# Antibody Fv variants against a GntR-type HTH protein

The target is an HTH gntR-type domain-containing protein from Eubacteriales: MIINFDSKEPIYFQIITYFKQQMVLGKLGLGEEVPSRRELATMLKVNANTVQRAYKEMEDMGMIQTVRNFPSTITTDEIIVQHIRKELIEDAVGKFIKAMEDINVTPAEIMKILGDKLVK

Starting Fv, numbered sequentially along each chain: VH: EVQLQESGPSLVKPSQTLSLTCSVTGVSIKNLELNWIRKFPGNKFEYMGYINHKGYGYYNPSLKSRISFTRDTSKNQFYLKLNSVTTEDTATYYCAINAGMIWGAGTTVTVSS VL: DVVMTQSPVSLPVSLGDQASISCRSSQSLVLKNGNNRLHWFLQKPGQSPKLLIYKASERFSGVPDRFSGSGSGTDFTFKISRVEAEDLGVYFCFQLYTSFWTFGGGTKLEIK

Computed backbone of the complex, before any changes:
Amino acid sequence: MIINFDSKEPIYFQIITYFKQQMVLGKLGLGEEVPSRRELATMLKVNANTVQRAYKEMEDMGMIQTVRNFPSTITTDEIIVQHIRKELIEDAVGKFIKAMEDINVTPAEIMKILGDKLVK
Amino acid sequence: EVQLQESGPSLVKPSQTLSLTCSVTGVSIKNLELNWIRKFPGNKFEYMGYINHKGYGYYNPSLKSRISFTRDTSKNQFYLKLNSVTTEDTATYYCAINAGMIWGAGTTVTVSS
Amino acid sequence: DVVMTQSPVSLPVSLGDQASISCRSSQSLVLKNGNNRLHWFLQKPGQSPKLLIYKASERFSGVPDRFSGSGSGTDFTFKISRVEAEDLGVYFCFQLYTSFWTFGGGTKLEIK
Repeated sequence: MIINFDSKEPIYFQIITYFKQQMVLGKLGLGEEVPSRRELATMLKVNANTVQRAYKEMEDMGMIQTVRNFPSTITTDEIIVQHIRKELIEDAVGKFIKAMEDINVTPAEIMKILGDKLVK
Repeated sequence: EVQLQESGPSLVKPSQTLSLTCSVTGVSIKNLELNWIRKFPGNKFEYMGYINHKGYGYYNPSLKSRISFTRDTSKNQFYLKLNSVTTEDTATYYCAINAGMIWGAGTTVTVSS
Repeated sequence: DVVMTQSPVSLPVSLGDQASISCRSSQSLVLKNGNNRLHWFLQKPGQSPKLLIYKASERFSGVPDRFSGSGSGTDFTFKISRVEAEDLGVYFCFQLYTSFWTFGGGTKLEIK
């Protein structure tokens, strides 16, 4: 498991984003076991409290389930994965649009650029 | 120790509503996915559906609108209701959590006049 | 629906024999990470299912190493190297590749 952390976002949030991406890509499947909090902290060389926060938030979102004395597991709910995919797409599009607005790129120019970039 | 225990009537008449309870001890059900499965005579299992982490039910299409799931996080219980039962609904009913890693022992329900 | 076909239906053995059970799925159960979403469990009368093998080949904690699983994609095998009296019961495979799980028809392991 490899995460290239950047300094712009909290580490716990980058862990959550990584799990979201792996789930959407089908690299973490429905009901699959995930590493323990301690195992993940060791693998990523991050503070155990950071991993605990990430796992707690993922539990609250329904991304993972935790039962004492059993491995934590990825949701078995395909609808959660579908919502995550939509969220990731909408976030990327929103950031793109904001960046274009900040340099006064018009919607017409955006559509032309996207048309040219997506041709092949 | 995490334990699941199914409870409810052992005999239900055709056309009635079957109501079952799963009581969970050793873990809170609040953010868990909660599953119902049944086994017919002859060792045929059928997955009935689940309650998601927010409490919404998702049902196997084979049961259509006859089935509903609810939960009560304060009692740490979740419930199955199956309407308009027939003799074909005679089965042992199980609850399960943690992606099928933890099951109850099941409760046998006979549908007979 | 993903159809699970399990054979044999009944498997008579003597204590100490090797046992082999087959499970076949109507579609591939392998994820992009290479893991197979198939489990094996044992059920005895009046008891909860006891999971033995997950991801087609990995033993659950506390499961003796005489139990093993193999296969990938659509064809899976469960083996007991030396059958003991406590192993008697009905064995099932089931898939978790989809949200709605499906199960094999069971194999009754019984004494000759």

Binding was never measured; every structure and outcome here is a computed prediction.

## Mutant 1

Q: Can I order heavy-chain L32F, N52S and I102T without worrying about losing binding?

A: No, predicted binding drops sharply from the starting design, the first incumbent. Heavy-chain L32 and I102 originally rest against target V67, with I102 also covering F70, while N52 grazes target D77. The mutant cannot be placed reliably, though smaller, more polar threonine may suit that hydrophobic patch poorly.

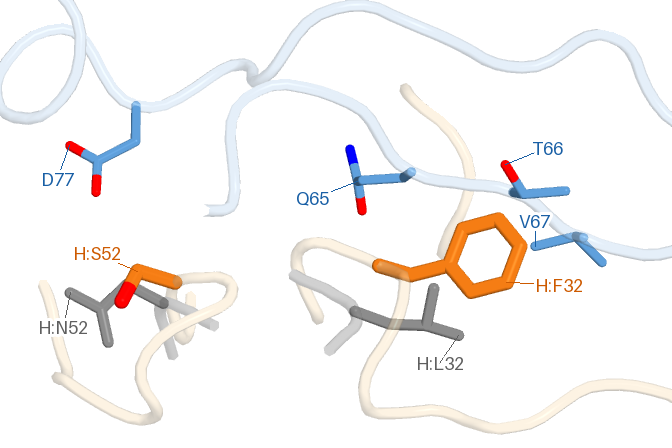
Heavy-chain L32F and N52S overlaid on the earlier pose near target V67 and D77, with old side chains gray, new ones orange and target residues blue. Throughout, dashed lines are the polar contacts of just the one model drawn; the text counts only contacts that most of the models share.

## Mutant 2

Q: Estimate whether heavy-chain L32M and N98T with light-chain N35L and S99A improve, impair or maintain binding.

A: They likely impair it severely. In the incumbent, heavy-chain N98 hydrogen-bonds to target P71 and T73, light-chain N35 to target E32, and light-chain S99 to the target backbone at T76 and E78. Leucine and alanine side chains cannot make such bonds, a possible explanation, but no dependable pose emerges.

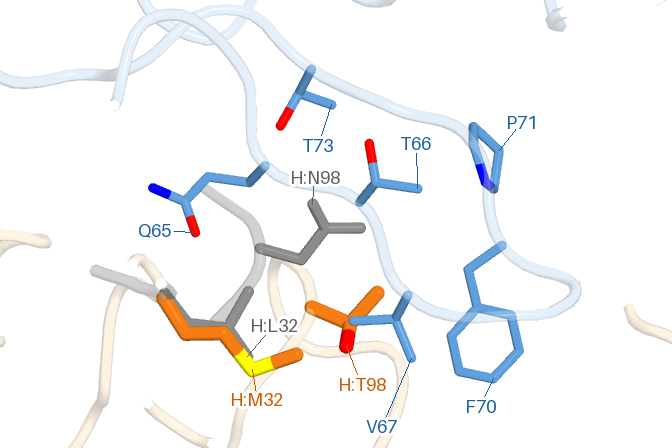
Heavy-chain N98T and L32M near target V67, P71 and T73.

## Mutant 3

Q: Briefly: heavy-chain A99L plus light-chain N33G, K55H and L96M, and binding?

A: Much weaker, by prediction. Heavy-chain A99 sits against target G31, where leucine may be too large. Glycine removes the light-chain amide that bonds to target E32 and the K27 backbone. The other positions make only glancing contact, and the mutant's placement is uncertain.

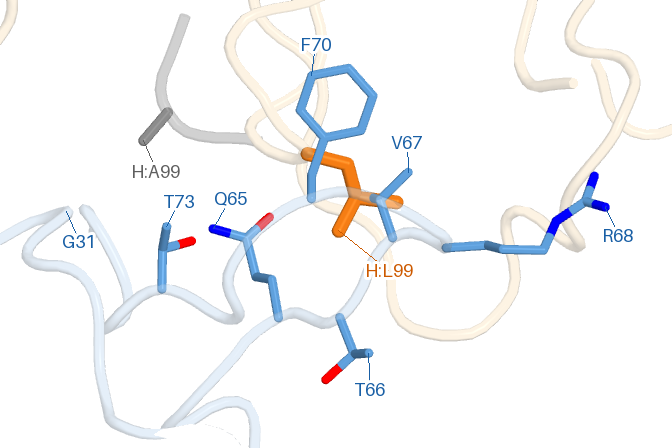
Heavy-chain A99L overlaid on the earlier pose near target G31 and T73.

## Mutant 4

Q: Would heavy-chain L32I and Y58R be a step backward for this binder?

A: No, a predicted step forward, and this becomes the incumbent. Heavy-chain I32 only brushes target V67, where leucine packed. R58 keeps tyrosine's contact with target I79, and heavy-chain N52 gains a hydrogen bond to target D77. A positive charge may suit this acidic stretch, though neither substitution is tested alone.

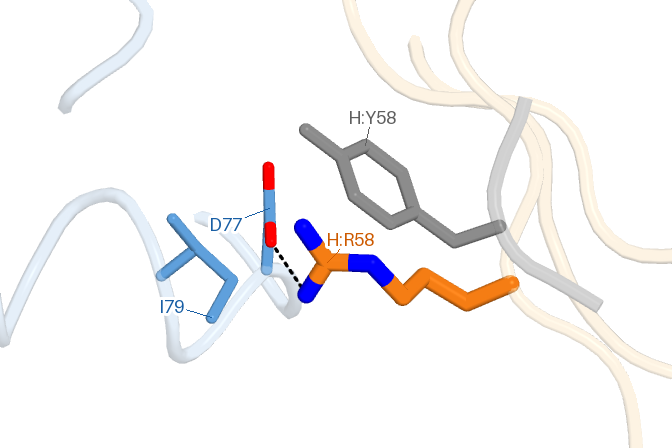
Heavy-chain Y58R beside target D77 and I79.

## Mutant 5

Q: I need a binder at least as good as the incumbent. Does heavy-chain E33N with light-chain K55R clear that bar?

A: No, it is predicted to fall far short. Heavy-chain N33 retains glutamate's hydrogen bonds to target Q65, T75 and T76 but stops packing against T75, and heavy-chain N31 loses its bond to target D60. Light-chain R55 gains a salt bridge with target E33. Glutamate's length or charge may matter, but the contacts hardly explain so large a drop.

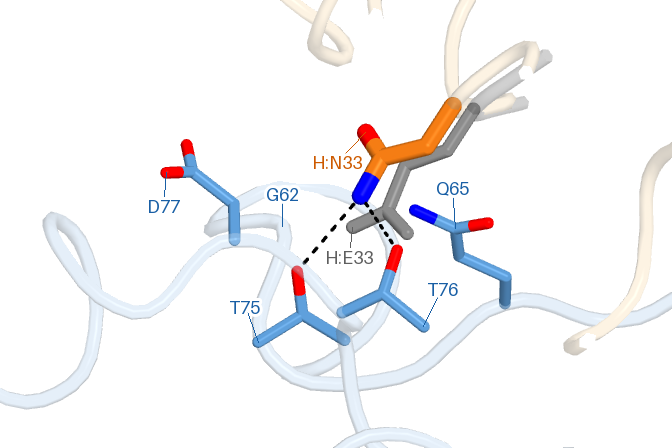
Heavy-chain E33N among target Q65, T75 and T76.

## Mutant 6

Q: How's binding affected by heavy-chain E33G, R58P and I102D with light-chain L31R?

A: Very negatively, the model predicts, and it finds no convincing pose. Glycine deletes the side chain that bonds to target Q65, T75 and T76. Proline may distort CDR-H2, aspartate puts charge where isoleucine met target V67 and F70, and arginine replaces a leucine lying against target G29. Any could contribute.

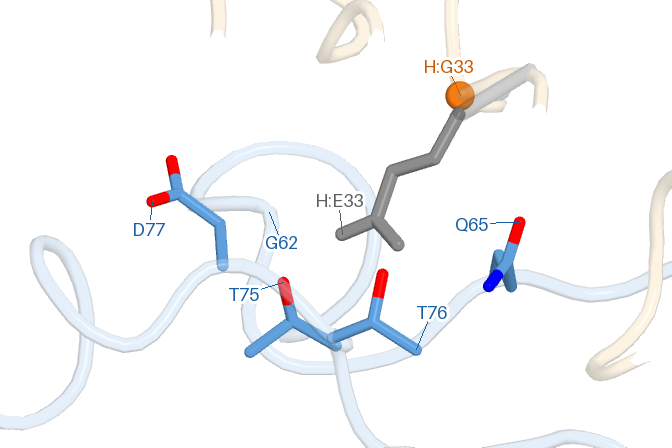
Heavy-chain E33G overlaid on the earlier pose near target Q65, T75 and T76.

## Mutant 7

Q: Can I order heavy-chain H53N and I97P with light-chain K32R without risking binding?

A: No, expect a steep loss. Heavy-chain H53 bonds to the target M61 backbone and packs against M61, G62 and I80; asparagine merely skims them, suggesting that a ring fits better. Heavy-chain P97 loses a faint contact with target V67, while light-chain R32 preserves the bond to target L25.

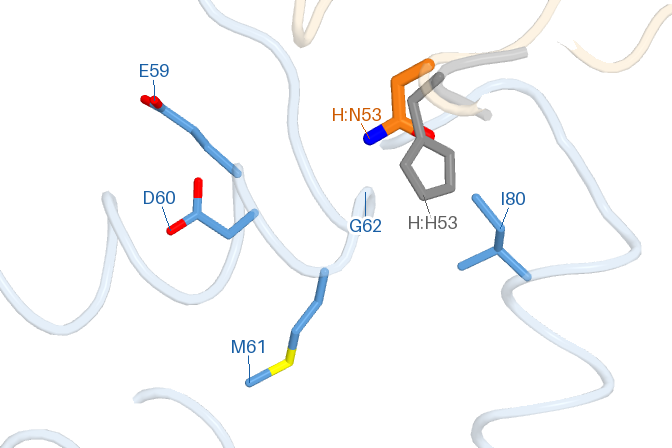
Heavy-chain H53N near target M61, G62 and I80.

## Mutant 8

Q: What is your estimate for heavy-chain Y50R and H53Y with light-chain L31S?

A: Binding likely improves, and all three enter the incumbent. Heavy-chain Y53 reproduces histidine's contacts, consistent with a preference for rings. Heavy-chain R50 hydrogen-bonds to target T76 instead of D77. Light-chain S31 gives up target G29, while neighboring K32 gains contact with target G26. The credit cannot be divided.

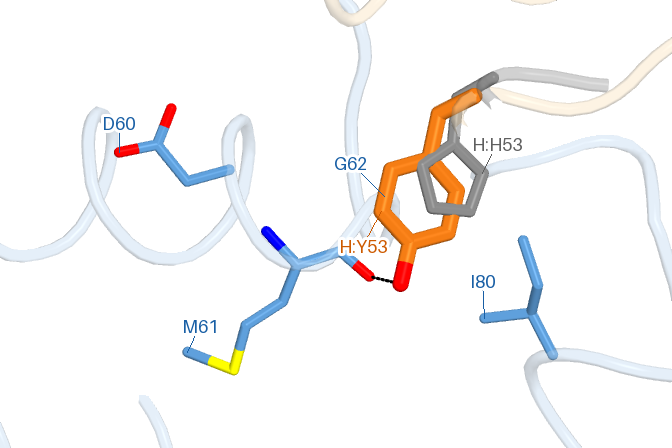
Heavy-chain H53Y near target M61, G62 and I80.

## Mutant 9

Q: Briefly: heavy-chain I32P with light-chain R37E, and binding?

A: Badly impaired, in the prediction. Light-chain R37 bonds to the target backbone at L30 and G31 and lies against target E32. Glutamate loses those bonds and brings like charges together, probably causing repulsion. Heavy-chain P32 remains a marginal contact, while neighboring N31 trades target D60 for backbone bonds to E59 and I64.

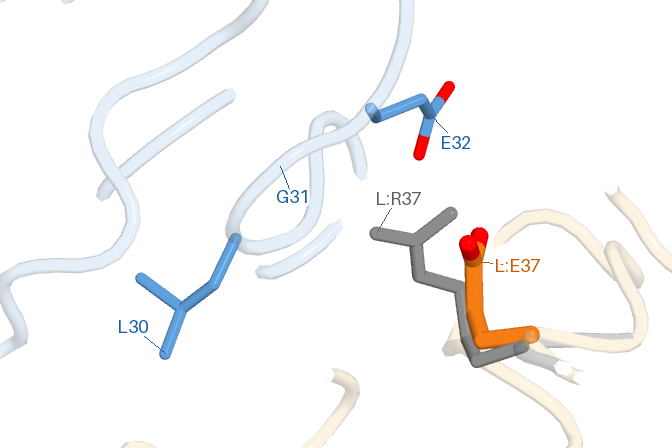
Light-chain R37E near target L30, G31 and E32.

## Mutant 10

Q: Would light-chain R37P, K55R and S99A be a step backward?

A: Yes, predicted binding worsens. Light-chain P37 makes no lasting target contact, R55 keeps lysine's salt bridge with target E33, and A99 eases away from target E78. With no negative charge introduced this time, losing arginine's backbone bonds may itself be costly.

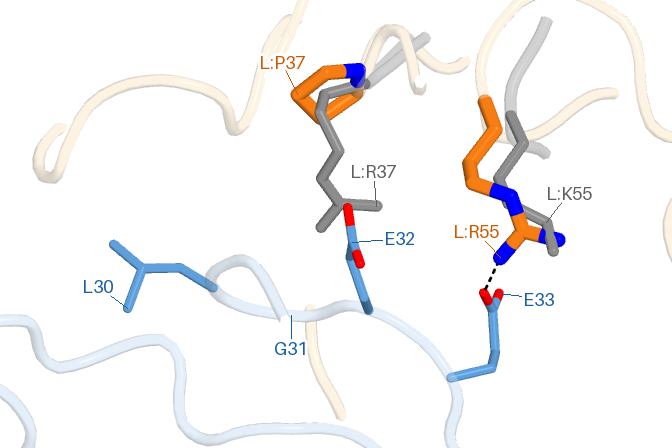
Light-chain R37P and K55R near target L30, G31, E32 and E33.

## Mutant 11

Q: Does heavy-chain N31R with light-chain K32W and R37N at least match the incumbent?

A: No, computed binding is far weaker. Heavy-chain R31 turns a hydrogen bond with target D60 into a salt bridge. However, light-chain W32 swaps a backbone bond to target L25 for packing on L25 and K27, and light-chain N37 loses touch with the target, again suggesting that arginine's reach matters.

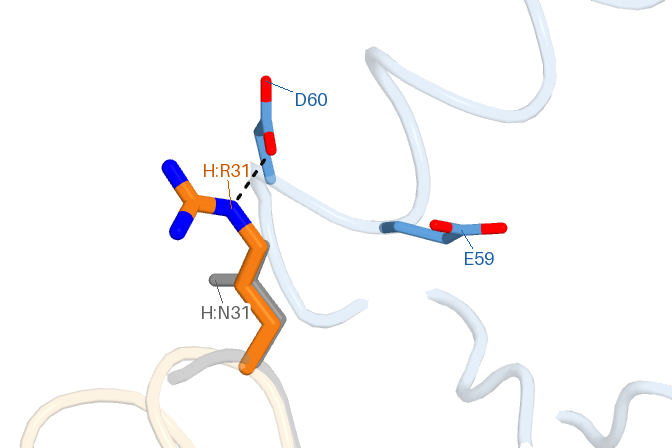
Heavy-chain N31R beside target E59 and D60.

## Mutant 12

Q: How's binding affected by heavy-chain N98D with light-chain S99V?

A: The predicted effect is strongly negative. Heavy-chain D98 still meets target V67 and T73 but loses the P71 backbone bond, plausibly because aspartate cannot donate to a carbonyl as asparagine does. Light-chain V99 packs against target E78 as serine did. Heavy-chain R58 also loses a salt bridge with target D77.

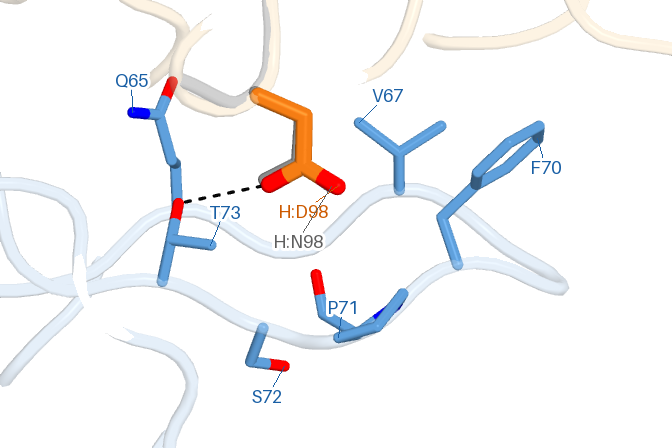
Heavy-chain N98D near target V67, P71 and T73.

## Mutant 13

Q: Can I safely order heavy-chain N35T and R50Y with light-chain Y54N and A56G?

A: Yes, predicted binding improves, making this the incumbent. Restored heavy-chain Y50 bonds to target D77 again, so R50 is dispensable. Light-chain N54 replaces packing on target E33 with a hydrogen bond, which may suit that carboxylate. Heavy-chain T35 and light-chain G56 make no persistent contact. The gain comes despite lost salt bridges to target D77 and E33.

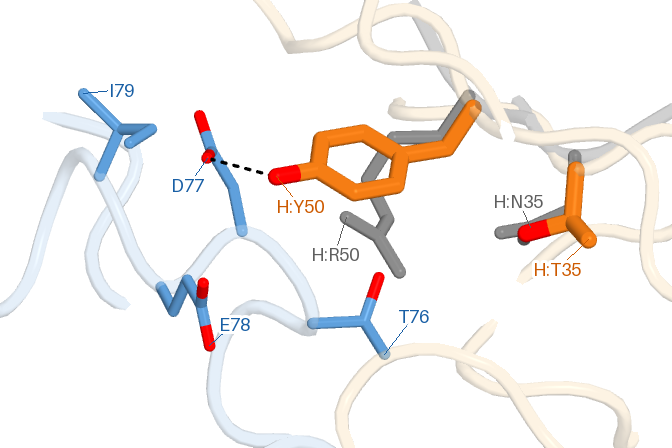
Heavy-chain R50Y and N35T near target T76, D77 and E78.

## Mutant 14

Q: Estimate the effect of heavy-chain N31R, E33H and I102S on binding.

A: It is likely much impaired. Heavy-chain H33 loses glutamate's side-chain bonds to target Q65 and T75, and S102 leaves target V67 and scarcely reaches F70. R31 again forms a salt bridge with target D60, which apparently cannot make up the difference.

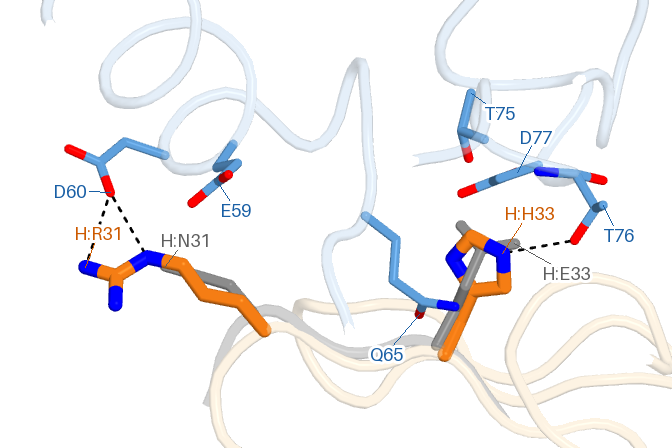
Heavy-chain E33H and N31R near target D60, Q65, T75 and T76.

## Mutant 15

Q: Briefly: heavy-chain Y50V and I102L with light-chain N33R and L96W, and binding?

A: Weaker, as modelled. Heavy-chain V50 loses target D77, and L102 keeps target F70 but not V67. Light-chain R33 retains the target K27 backbone bond, but both it and light-chain N35 lose their bonds to target E32. New contacts to that glutamate from light-chain W96 and R37 seem insufficient compensation.

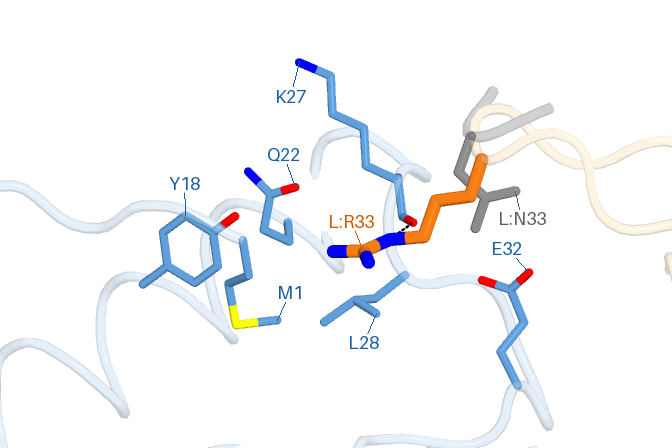
Light-chain N33R near target K27, L28 and E32.

## What this target wants

Mutant 13 is the best design, with a confidently modelled interface and predicted binding far above the start. It carries heavy-chain L32I, N35T, H53Y and Y58R, and light-chain L31S, Y54N and A56G.

Final sequence: VH: EVQLQESGPSLVKPSQTLSLTCSVTGVSIKNIELTWIRKFPGNKFEYMGYINYKGYGRYNPSLKSRISFTRDTSKNQFYLKLNSVTTEDTATYYCAINAGMIWGAGTTVTVSS VL: DVVMTQSPVSLPVSLGDQASISCRSSQSLVSKNGNNRLHWFLQKPGQSPKLLINKGSERFSGVPDRFSGSGSGTDFTFKISRVEAEDLGVYFCFQLYTSFWTFGGGTKLEIK

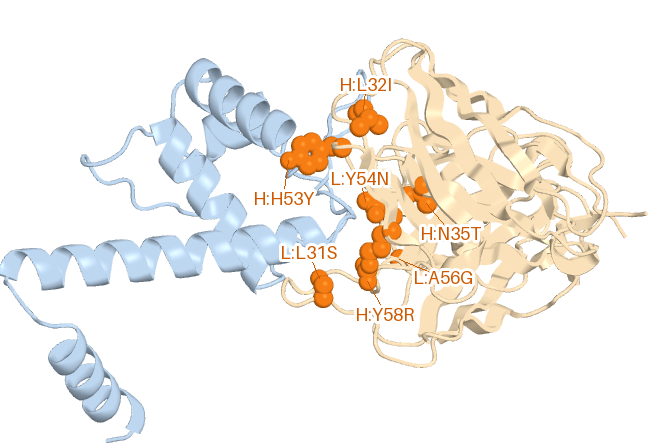
The final complex, with the target pale blue, the binder pale orange and side chains that differ from the start as orange spheres.

Because substitutions always come in groups, these preferences are inferred. On the heavy chain, the predictions favor glutamate at 33 for target Q65, T75 and T76, asparagine at 98 for P71 and T73, and isoleucine at 102 for V67 and F70. They also favor a ring at 53 against target M61 and I80, with Y50, N52 and R58 facing acidic D77 and E78.

On the light chain, they favor hydrogen-bond donors along the target's K27–E33 loop: N33, N35, N54 and especially R37, whose every replacement accompanies a predicted loss.

They disfavor negative charge beside target E32, small polar residues against V67 and F70, and giving up established hydrogen bonds, even when a new salt bridge appears elsewhere.